Designing a minibinder for a DUF982 domain-containing protein

The surface that the starting binder covers is largely helical, with a patch of small and nonpolar side chains and a pair of positively charged arginines. It belongs to the target, a DUF982 domain-containing protein from Phyllobacteriaceae. Every complex described here is a computer model, and every binding outcome is a prediction drawn from those models rather than a measurement.

Target sequence: MNRLQFVVPVRLSHGPGHPMKEIDSVEEATAFLRAWPAGRRGPVYNCALNCCLAAEAGQLSADDARRSFAGFIRISGMVVDDRMGPYAVDHSHERPMRRSA

Starting minibinder, 93 residues: SMADLILQLIRSVQKHLPGNKQGAAVVKVLEEARAKGVDDVEDVVGLVLKEIEKQGMNQSLKVIIGALLFRFIEAVIEYREEEEAEEEEEENQ

In silico complex, binder last:
């Protein structure tokens, strides 16, 4: 069993019009983080990187590292929107009050 | 509220690091952030990471606190999403 594999991949996109990527393991998450622009490496980035490195060292589970990496992706705005709640429910956004604002 | 979420993080640190001097230093920083009304997740996480470096914490302690920080980050994300959903329901402003 590969202890660094994610049971559920983390899906991300760098923004609208960018291709979706799937990150399937702690090693892939670490590589993604190390490629992240240096000027955008804030506290949450550092926390995610530390968790992934700890998992590689056997100090955290791959699932814990996945959760930390996914949290970084969400706070960075890279969430894949194919299953977004209110936005995925198109009929709820057809209220006329939006046009009269 | 962010203050409540910071309190939950404080309790988690105390639960997982009972009697630990370096854990207590993190709790003190978080109590100060809560009292000041800090409401930015990056600021809270940054304060904890700064205290980790100041204290020279070993890798095991960094791992424990890092995991607790991500549970806090998840809670903040959930809180923000609930607020956004409430604002969308008020689109008849």
């Amino acid at each position: 069993m590969n202890r660094l594999q994610f049971v559920v991949p983390v899906r991300l996109s760098h923004g609208p019009g960018h291709p979706m990527k799937e990150i399937d393991s702690v090693e892939e998450a670490t590589a993604f983080l190390r490629a992240w622009p240096a000027g955008r490496r804030g506290p949450v980035y550092n926390c995610a990187l530390n968790c992934c490195l700890a998992a590689e060292a056997g100090q955290l589970s791959a699932d814990d590292a996945r959760r930390s990496f996914a949290g970084f992706i969400r706070i960075s705005g890279m969430v894949v929107d194919d299953r977004m709640g209110p936005y995925a429910v198109d009929h709820s956004h057809e209220r006329p009050m939006r046009r009269s604002a | 509220s962010m203050a409540d979420l910071i309190l939950q993080l404080i309790r988690s640190v105390q639960k997982h690091l009972p009697g630990n001097k370096q854990g207590a230093a993190v709790v003190k920083v978080l109590e100060e952030a809560r009292a000041k009304g800090v409401d930015d997740v990056e600021d809270v996480v940054g304060l904890v990471l700064k205290e980790i470096e100041k204290q020279g914490m070993n890798q095991s302690l960094k791992v424990i606190i890092g995991a607790l920080l991500f549970r806090f980050i998840e809670a903040v994300i959930e809180y923000r999403e609930e607020e956004e959903a409430e604002e969308e329901e008020e689109e008849n402003q």

The binder meets the target with its third and fourth helices. From helix 3, Val41, Glu42, Val45 and Leu49 together cover the target's Pro43, Val44 and Ile75. From helix 4, Phe70 rests against target Ser68, while Glu74 and Glu81 form salt bridges with target Arg67 and Arg74, respectively. All mutations are in the binder. Each mutant is built on and compared with the baseline, meaning the best design so far.

1. How should Glu91→Ser rank against the baseline? Its predicted binding is about level. Glu91, at the far end of helix 4, only grazes target Met97, and serine finds no lasting partner. The charge seems to contribute little there, and the starting design remains the baseline.

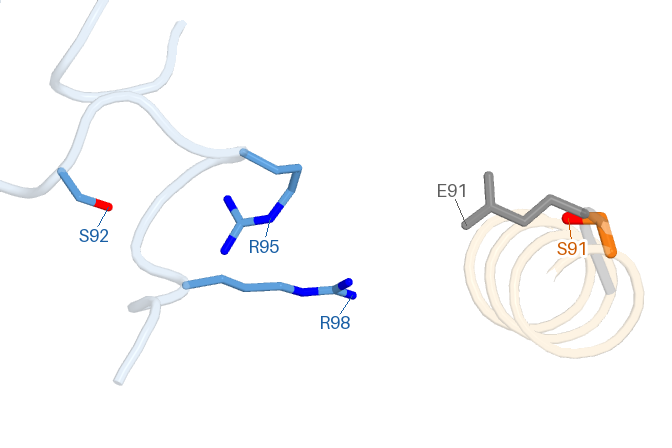
Glu91→Ser near target Ser92, Arg95 and Arg98, with the old side chain in gray, the new one in orange and target residues in blue. Only one of the repeated predictions is pictured each time, with dashes for its possible hydrogen bonds; a bond that most other predictions lack is treated as absent in the text.

2. Is Glu42→Asn a help, a hindrance or neither? A hindrance, the prediction says. Glu42 in helix 3 lies against target Pro43 and Val44 and hydrogen-bonds to the Val44 backbone. Asparagine keeps that bond and the Pro43 contact, but the packing against Val44 goes and the binder shifts. The new side chain is both shorter and neutral, so either property could be responsible. The mutation is dropped.

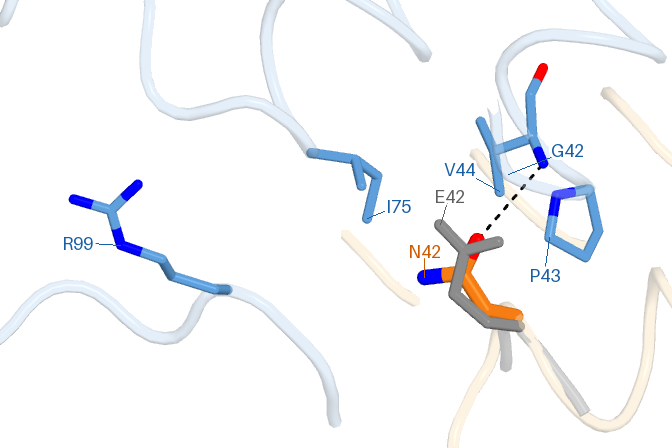
Glu42→Asn with target Pro43, Val44 and Ile75.

3. Is Glu42→Asp/Glu88→Asp/Glu91→Asp any cause for concern? Yes, binding is predicted to worsen. Aspartate at 42 preserves the charge and the backbone hydrogen bond, yet it too stops packing against target Val44. Position 88 has no stable partner either way, and 91 loses only its brush with target Met97. Shorter reach at 42 is the likeliest cause, though it is not tested alone. The baseline stays.

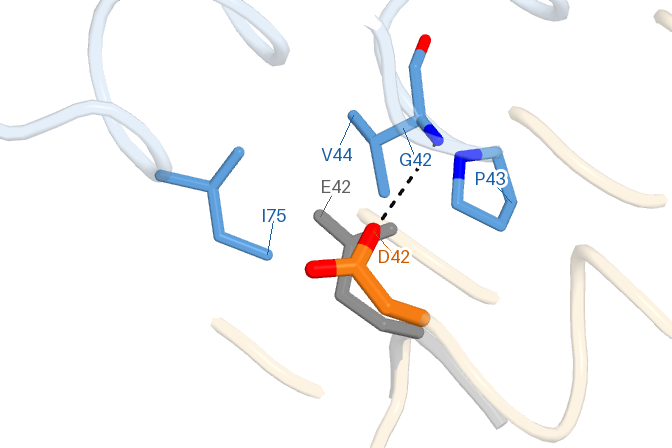
Glu42→Asp with target Pro43, Val44 and Ile75.

4. What is the expected outcome of Ser60→Lys/Glu82→Ala/Glu91→Asp? Binding is likely comparable to the baseline, which is retained. These helix 4 mutations make the binder less negative, but neither 60 nor 82 engages the target before or after. Position 91 again gives up only a marginal touch on target Met97.

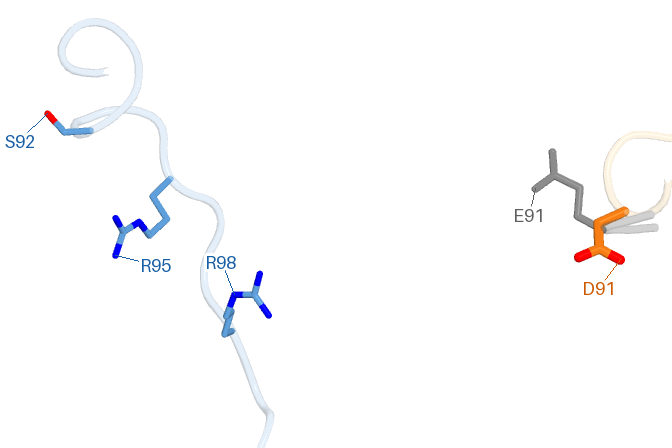
Glu91→Asp near target Ser92, Arg95 and Arg98.

5. Where does Ile73→Leu rank against the baseline? Below it in predicted binding, so isoleucine stays. Ile73 in helix 4 touches target Val44, and leucine reaches target Gly71 and Ile75 as well. The wider contact does not explain the loss. Perhaps moving the side chain's branch point makes for a less comfortable fit.

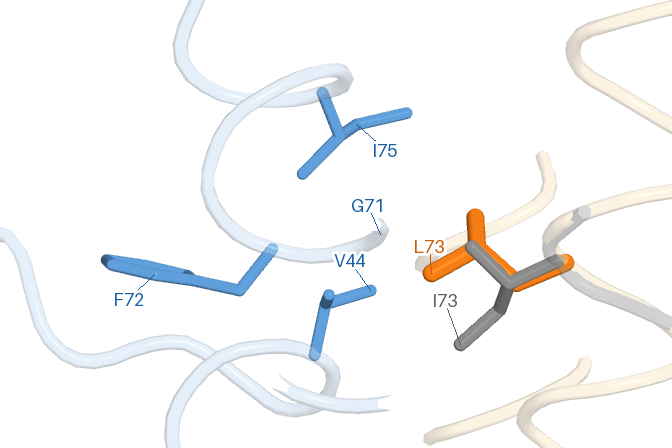
Ile73→Leu among target Val44, Gly71, Phe72 and Ile75.

6. Does Glu42→Gln/Glu84→Ala help, hinder or do neither? Neither, really, in the models, and the baseline holds. Glutamine matches glutamate's length and keeps both the packing against target Pro43 and Val44 and the backbone hydrogen bond. Position 84 stays unengaged, while binder Val63 loses touch with target Gln59. Set beside the shorter replacements, this suggests that length matters more than charge at 42 in this arrangement.

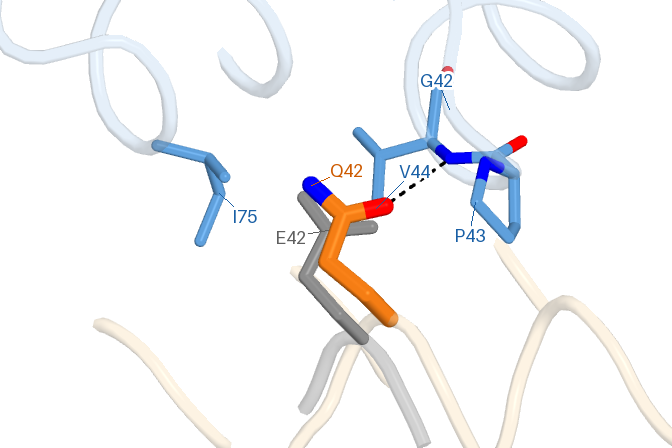
Glu42→Gln with target Pro43, Val44 and Ile75.

7. Should we worry about Arg71→Lys? No, it seems to leave predicted binding alone. Arg71 in helix 4 places its positive charge close to target Arg67. Lysine only skims that residue but is still positive, which may be why little changes. The baseline keeps its arginine.

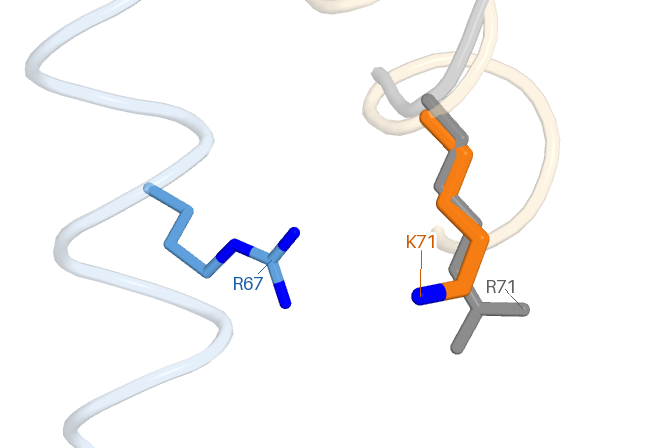
Arg71→Lys beside target Arg67.

8. What should we expect of Glu88→Ile/Glu91→Asp? Modeled binding is comparable to the baseline, and neither mutation is kept. Isoleucine at 88 finds no stable contact, just as glutamate finds none, and Asp91 loses the faint contact with target Met97. A nonpolar side chain presumably gains nothing without a surface to lie against.

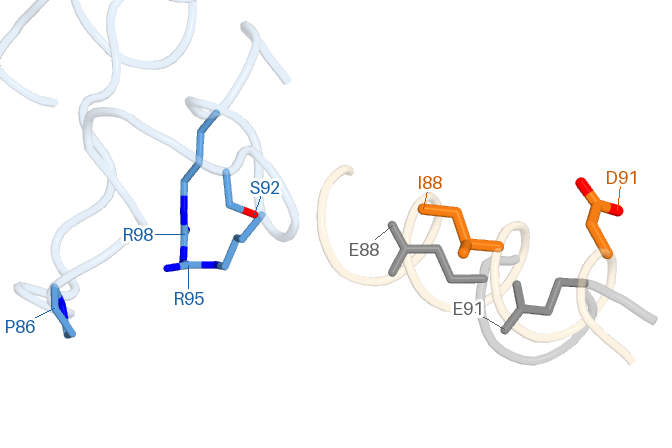
Glu88→Ile/Glu91→Asp near target Pro86, Ser92, Arg95 and Arg98.

9. How does Glu91→Ala/Asn92→Met rank? Level with the baseline in computed binding, so nothing is carried forward. Alanine gives up the glancing contact with target Met97, and neither asparagine nor methionine at 92 settles onto the target. The tip of helix 4 appears to tolerate quite varied chemistry.

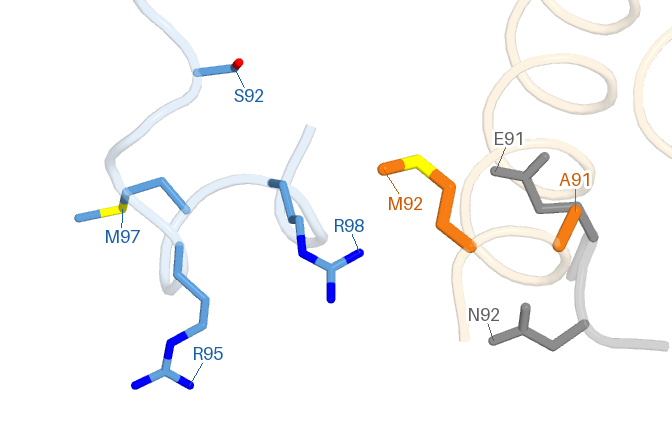
Glu91→Ala/Asn92→Met near target Ser92, Arg95, Met97 and Arg98.

10. What is the verdict on Glu42→Asp/Leu49→Arg: help, hindrance or neither? A predicted hindrance, and the baseline stands. Both original residues sit in helix 3 and touch target Pro43. The mutant cannot be placed reliably on the target, so its contacts are unknown. Shortening residue 42 and putting a charge where leucine meets a nonpolar ring could each contribute.

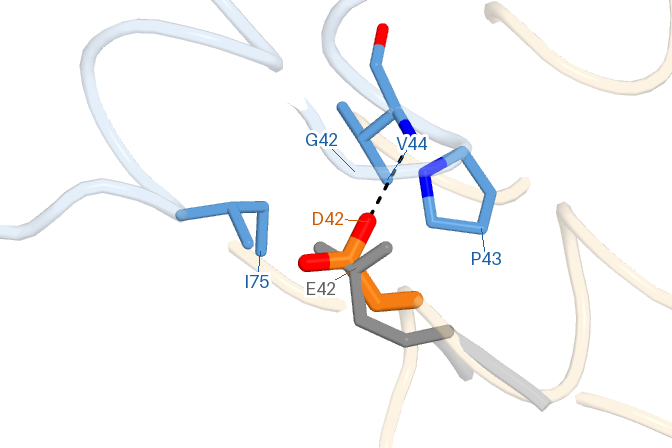
Glu42→Asp with target Gly42, Pro43, Val44 and Ile75.

11. Is there reason to worry about Ile73→Tyr/Asn92→Val? Yes, binding is predicted to worsen greatly, and the mutant is discarded. In the baseline, Ile73 meets target Val44 while Asn92 has no regular partner. No trustworthy arrangement emerges for the mutant. Since 73 is sensitive even to leucine and 92 accepts methionine, crowding by the tyrosine ring is the more plausible cause.

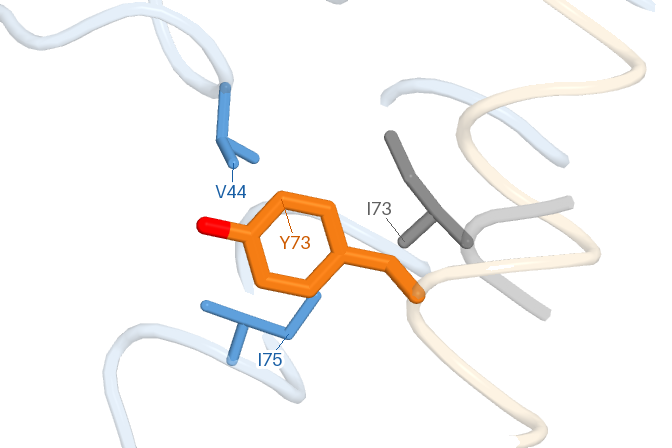
Ile73→Tyr with target Val44 and Ile75.

12. What outcome is expected for Gln59→Ser/Val63→Met/Glu74→Asp, all in helix 4? Binding is likely impaired, so the baseline is unchanged. Serine loses the contact between binder Gln59 and the target's own Gln59. Methionine trades target Leu60 for Ala54, and binder Leu49 gains target Cys47. Aspartate at 74 scarcely reaches target Arg67, where glutamate makes a salt bridge. That lost bridge is a reasonable suspect, but the effects cannot be separated.

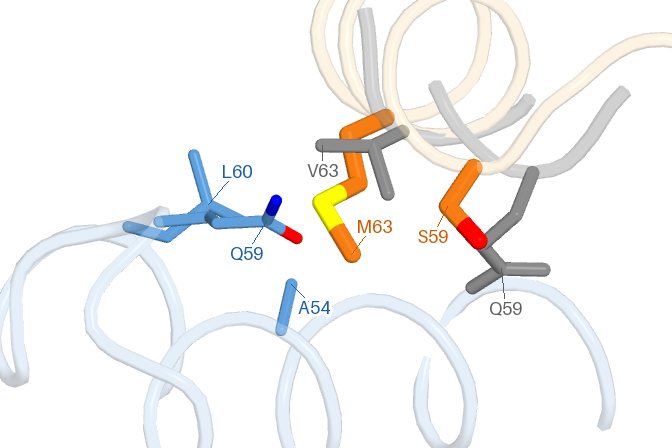
Gln59→Ser/Val63→Met with target Ala54, Gln59 and Leu60.

13. How should Leu69→Val/Ile77→Asp/Glu81→Arg rank? Above the baseline in predicted binding, and it becomes the new baseline. In helix 4, Val69 loses leucine's contact with target Cys47. Residue 77 exchanges packing against target Gly71, Arg74 and Ile75 for a salt bridge with Arg74, while residue 81 gives up its own bridge to that arginine. The binder shifts: its Leu49 gains target Val44, and its Gln59 and Val63 engage target Asn50, the former by a hydrogen bond. Binder Val45 leaves target Pro43, and binder Glu42 leaves target Val44. Moving the acidic partner of Arg74 back one helical turn may favor this new seating, though no single mutation can take the credit.

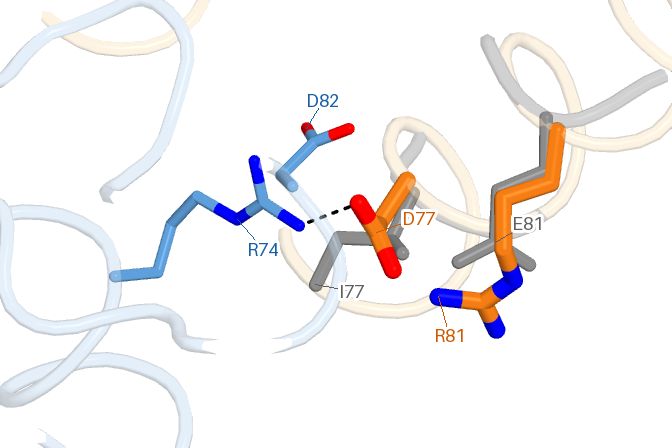
Ile77→Asp/Glu81→Arg near target Arg74 and Asp82, with the old binder laid onto the new pose.

14. Is Glu42→Asp/Val69→Leu/Asp77→Ile a help, a hindrance or neither? A large hindrance to modeled binding, and it is not kept. Baseline Glu42 now lies against target Ile75, Tyr87 and Met97 and hydrogen-bonds to the backbone of target Arg98, while Val69 is unengaged. The mutant's placement is uncertain. With Ile77 restored and Arg81 retained, neither position offers target Arg74 an acid, which may compound the shortening at 42.

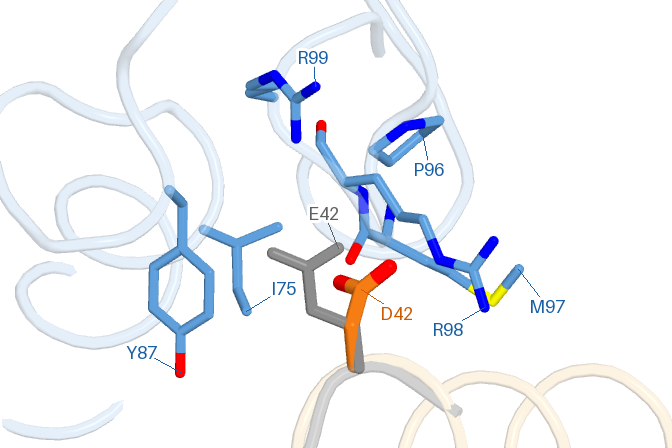
Glu42→Asp, laid onto the baseline's pose, with target Ile75, Tyr87, Met97 and Arg98.

15. Should Val41→Tyr worry us? No, it is predicted to enhance binding greatly, and it joins the baseline. Valine at this helix 3 position touches target Tyr87, whereas tyrosine lies against target Ile75. As the only mutation, it earns the credit. Its broad ring plausibly covers nonpolar surface that the small valine cannot reach in the shifted arrangement.

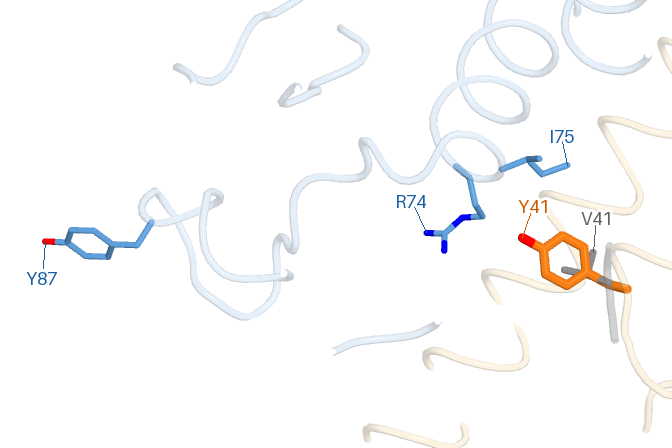
Val41→Tyr with target Arg74, Ile75 and Tyr87.

16. What is expected of Glu42→Gln/Val69→Leu/Phe70→Tyr? Predicted binding is severely impaired, and the baseline stays. Beforehand, Glu42 touches target Arg98, Val69 has no partner, and Phe70 nestles among target Val44, Cys47, Ala48, Cys51, Arg67, Ser68 and Gly71. The mutant yields no dependable complex. Tyrosine's added hydroxyl needs both room and a hydrogen-bond partner, and such an enclosed pocket may supply neither.

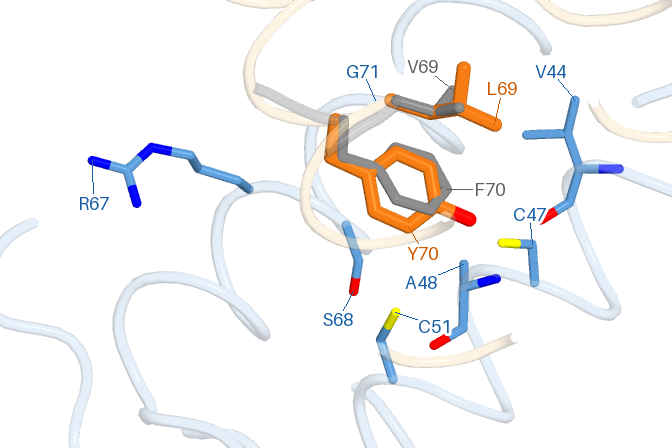
Val69→Leu/Phe70→Tyr, laid onto the baseline's pose, with target Val44, Cys47, Cys51, Ser68 and Gly71.

17. Where does Glu42→Gln/Val69→Leu rank? Above the baseline in predicted binding, and both mutations are carried forward. Gln42 leaves target Arg98 to hydrogen-bond with Glu94 and lie against Arg95 in a target loop. Binder Tyr41 also gains packing and a hydrogen bond with Glu94, and binder Asp40 forms a salt bridge with Arg95. A neutral amide probably suits the acidic Glu94 better than another acid does, although Leu69, which makes no stable target contact, could help indirectly. This mutant differs from the previous one only at 70, which pins that large loss on Phe70→Tyr.

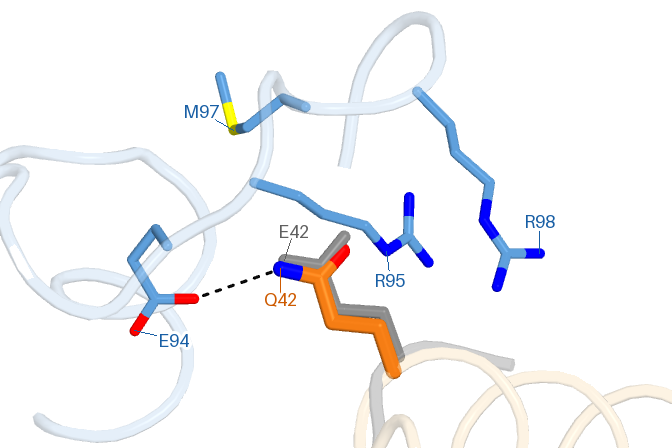
Glu42→Gln with target Glu94, Arg95, Met97 and Arg98.

18. Does Glu74→Arg help, hinder or do neither? It is predicted to hinder binding severely, so glutamate stays. Glu74 in helix 4 lies along target Arg67 and forms a salt bridge with it. No reliable placement is found for the mutant, but reversing the charge presumably turns that attraction into repulsion. This agrees with the suspicion about Glu74→Asp in mutant 12.

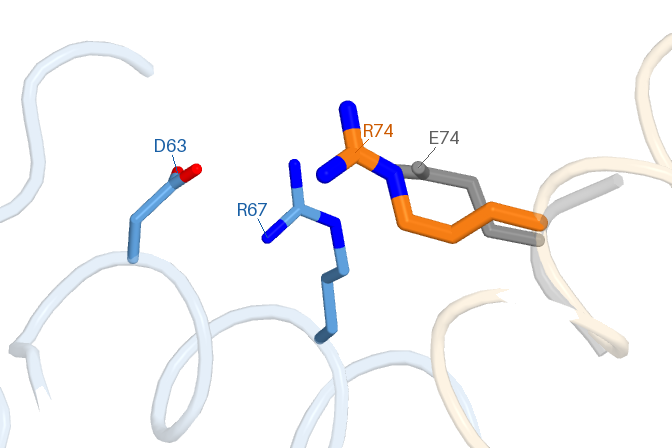
Glu74→Arg, laid onto the baseline's pose, with target Asp63 and Arg67.

19. Is Gln42→Glu/Arg71→Ile cause for concern? Yes, binding is predicted to worsen sharply, and the baseline is retained. The mutant's contacts cannot be modeled with confidence. Gln42 hydrogen-bonds to target Glu94, which glutamate might repel. Arg71, though still near target Arg67, now has a salt bridge with target Asp64 that isoleucine cannot make. Earlier baselines accommodate Glu42, so losing Arg71 may matter more, but both could contribute.

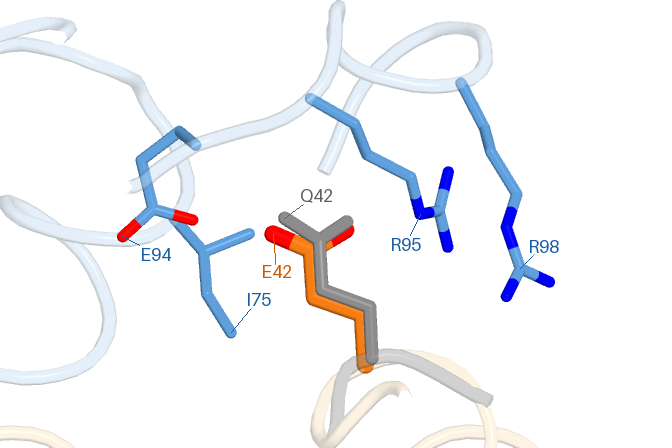
Gln42→Glu, laid onto the baseline's pose, with target Ile75, Glu94, Arg95 and Arg98.

The best design overall is mutant 17, which is predicted to bind far better than the start and has a confidently modeled interface. It carries Val41→Tyr/Glu42→Gln/Ile77→Asp/Glu81→Arg, with position 69 back to its original leucine.

Final sequence: SMADLILQLIRSVQKHLPGNKQGAAVVKVLEEARAKGVDDYQDVVGLVLKEIEKQGMNQSLKVIIGALLFRFIEAVDEYRREEEAEEEEEENQ

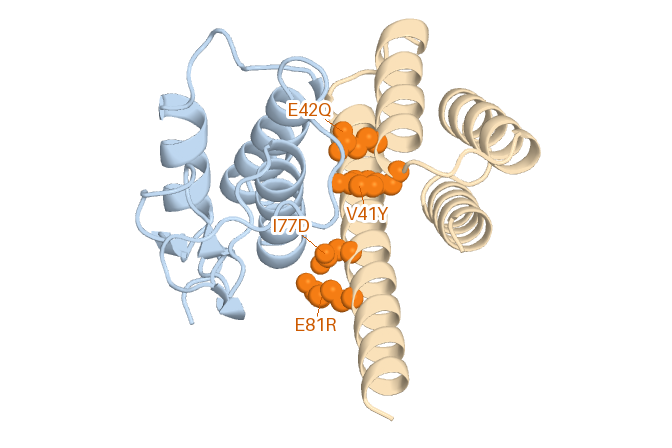
The final complex, with the target in pale blue, the binder in pale orange and side chains that differ from the start as orange spheres.

What does this target want from a binder? The predictions favor a closely fitted nonpolar center. Phenylalanine at binder position 70 fills the pocket around target Cys47, Cys51 and Gly71, while Leu49 covers target Pro43 and Val44. Position 73 fares best as isoleucine, and tyrosine at 41, against target Ile75, gives the clearest gain from a single mutation.

Around that center, the predictions favor matched polar partners: binder Glu74 for target Arg67, binder Asp77 for target Arg74, and probably a positive side chain at 71 for target Asp64. Glutamine at 42, together with Asp40 and Tyr41, engages the target loop at Glu94 and Arg95. The support for positions 42, 71 and 77 comes from combined mutations and is less certain.

The models disfavor a hydroxyl on the ring at 70, a positive charge at 74 and leucine at 73. Short side chains at 42 and tyrosine at 73 also appear only in mutants with weaker predicted binding. The substitutions tried at 60, 82, 84, 88, 91 and 92, all made on the starting design, show no sign of a gain.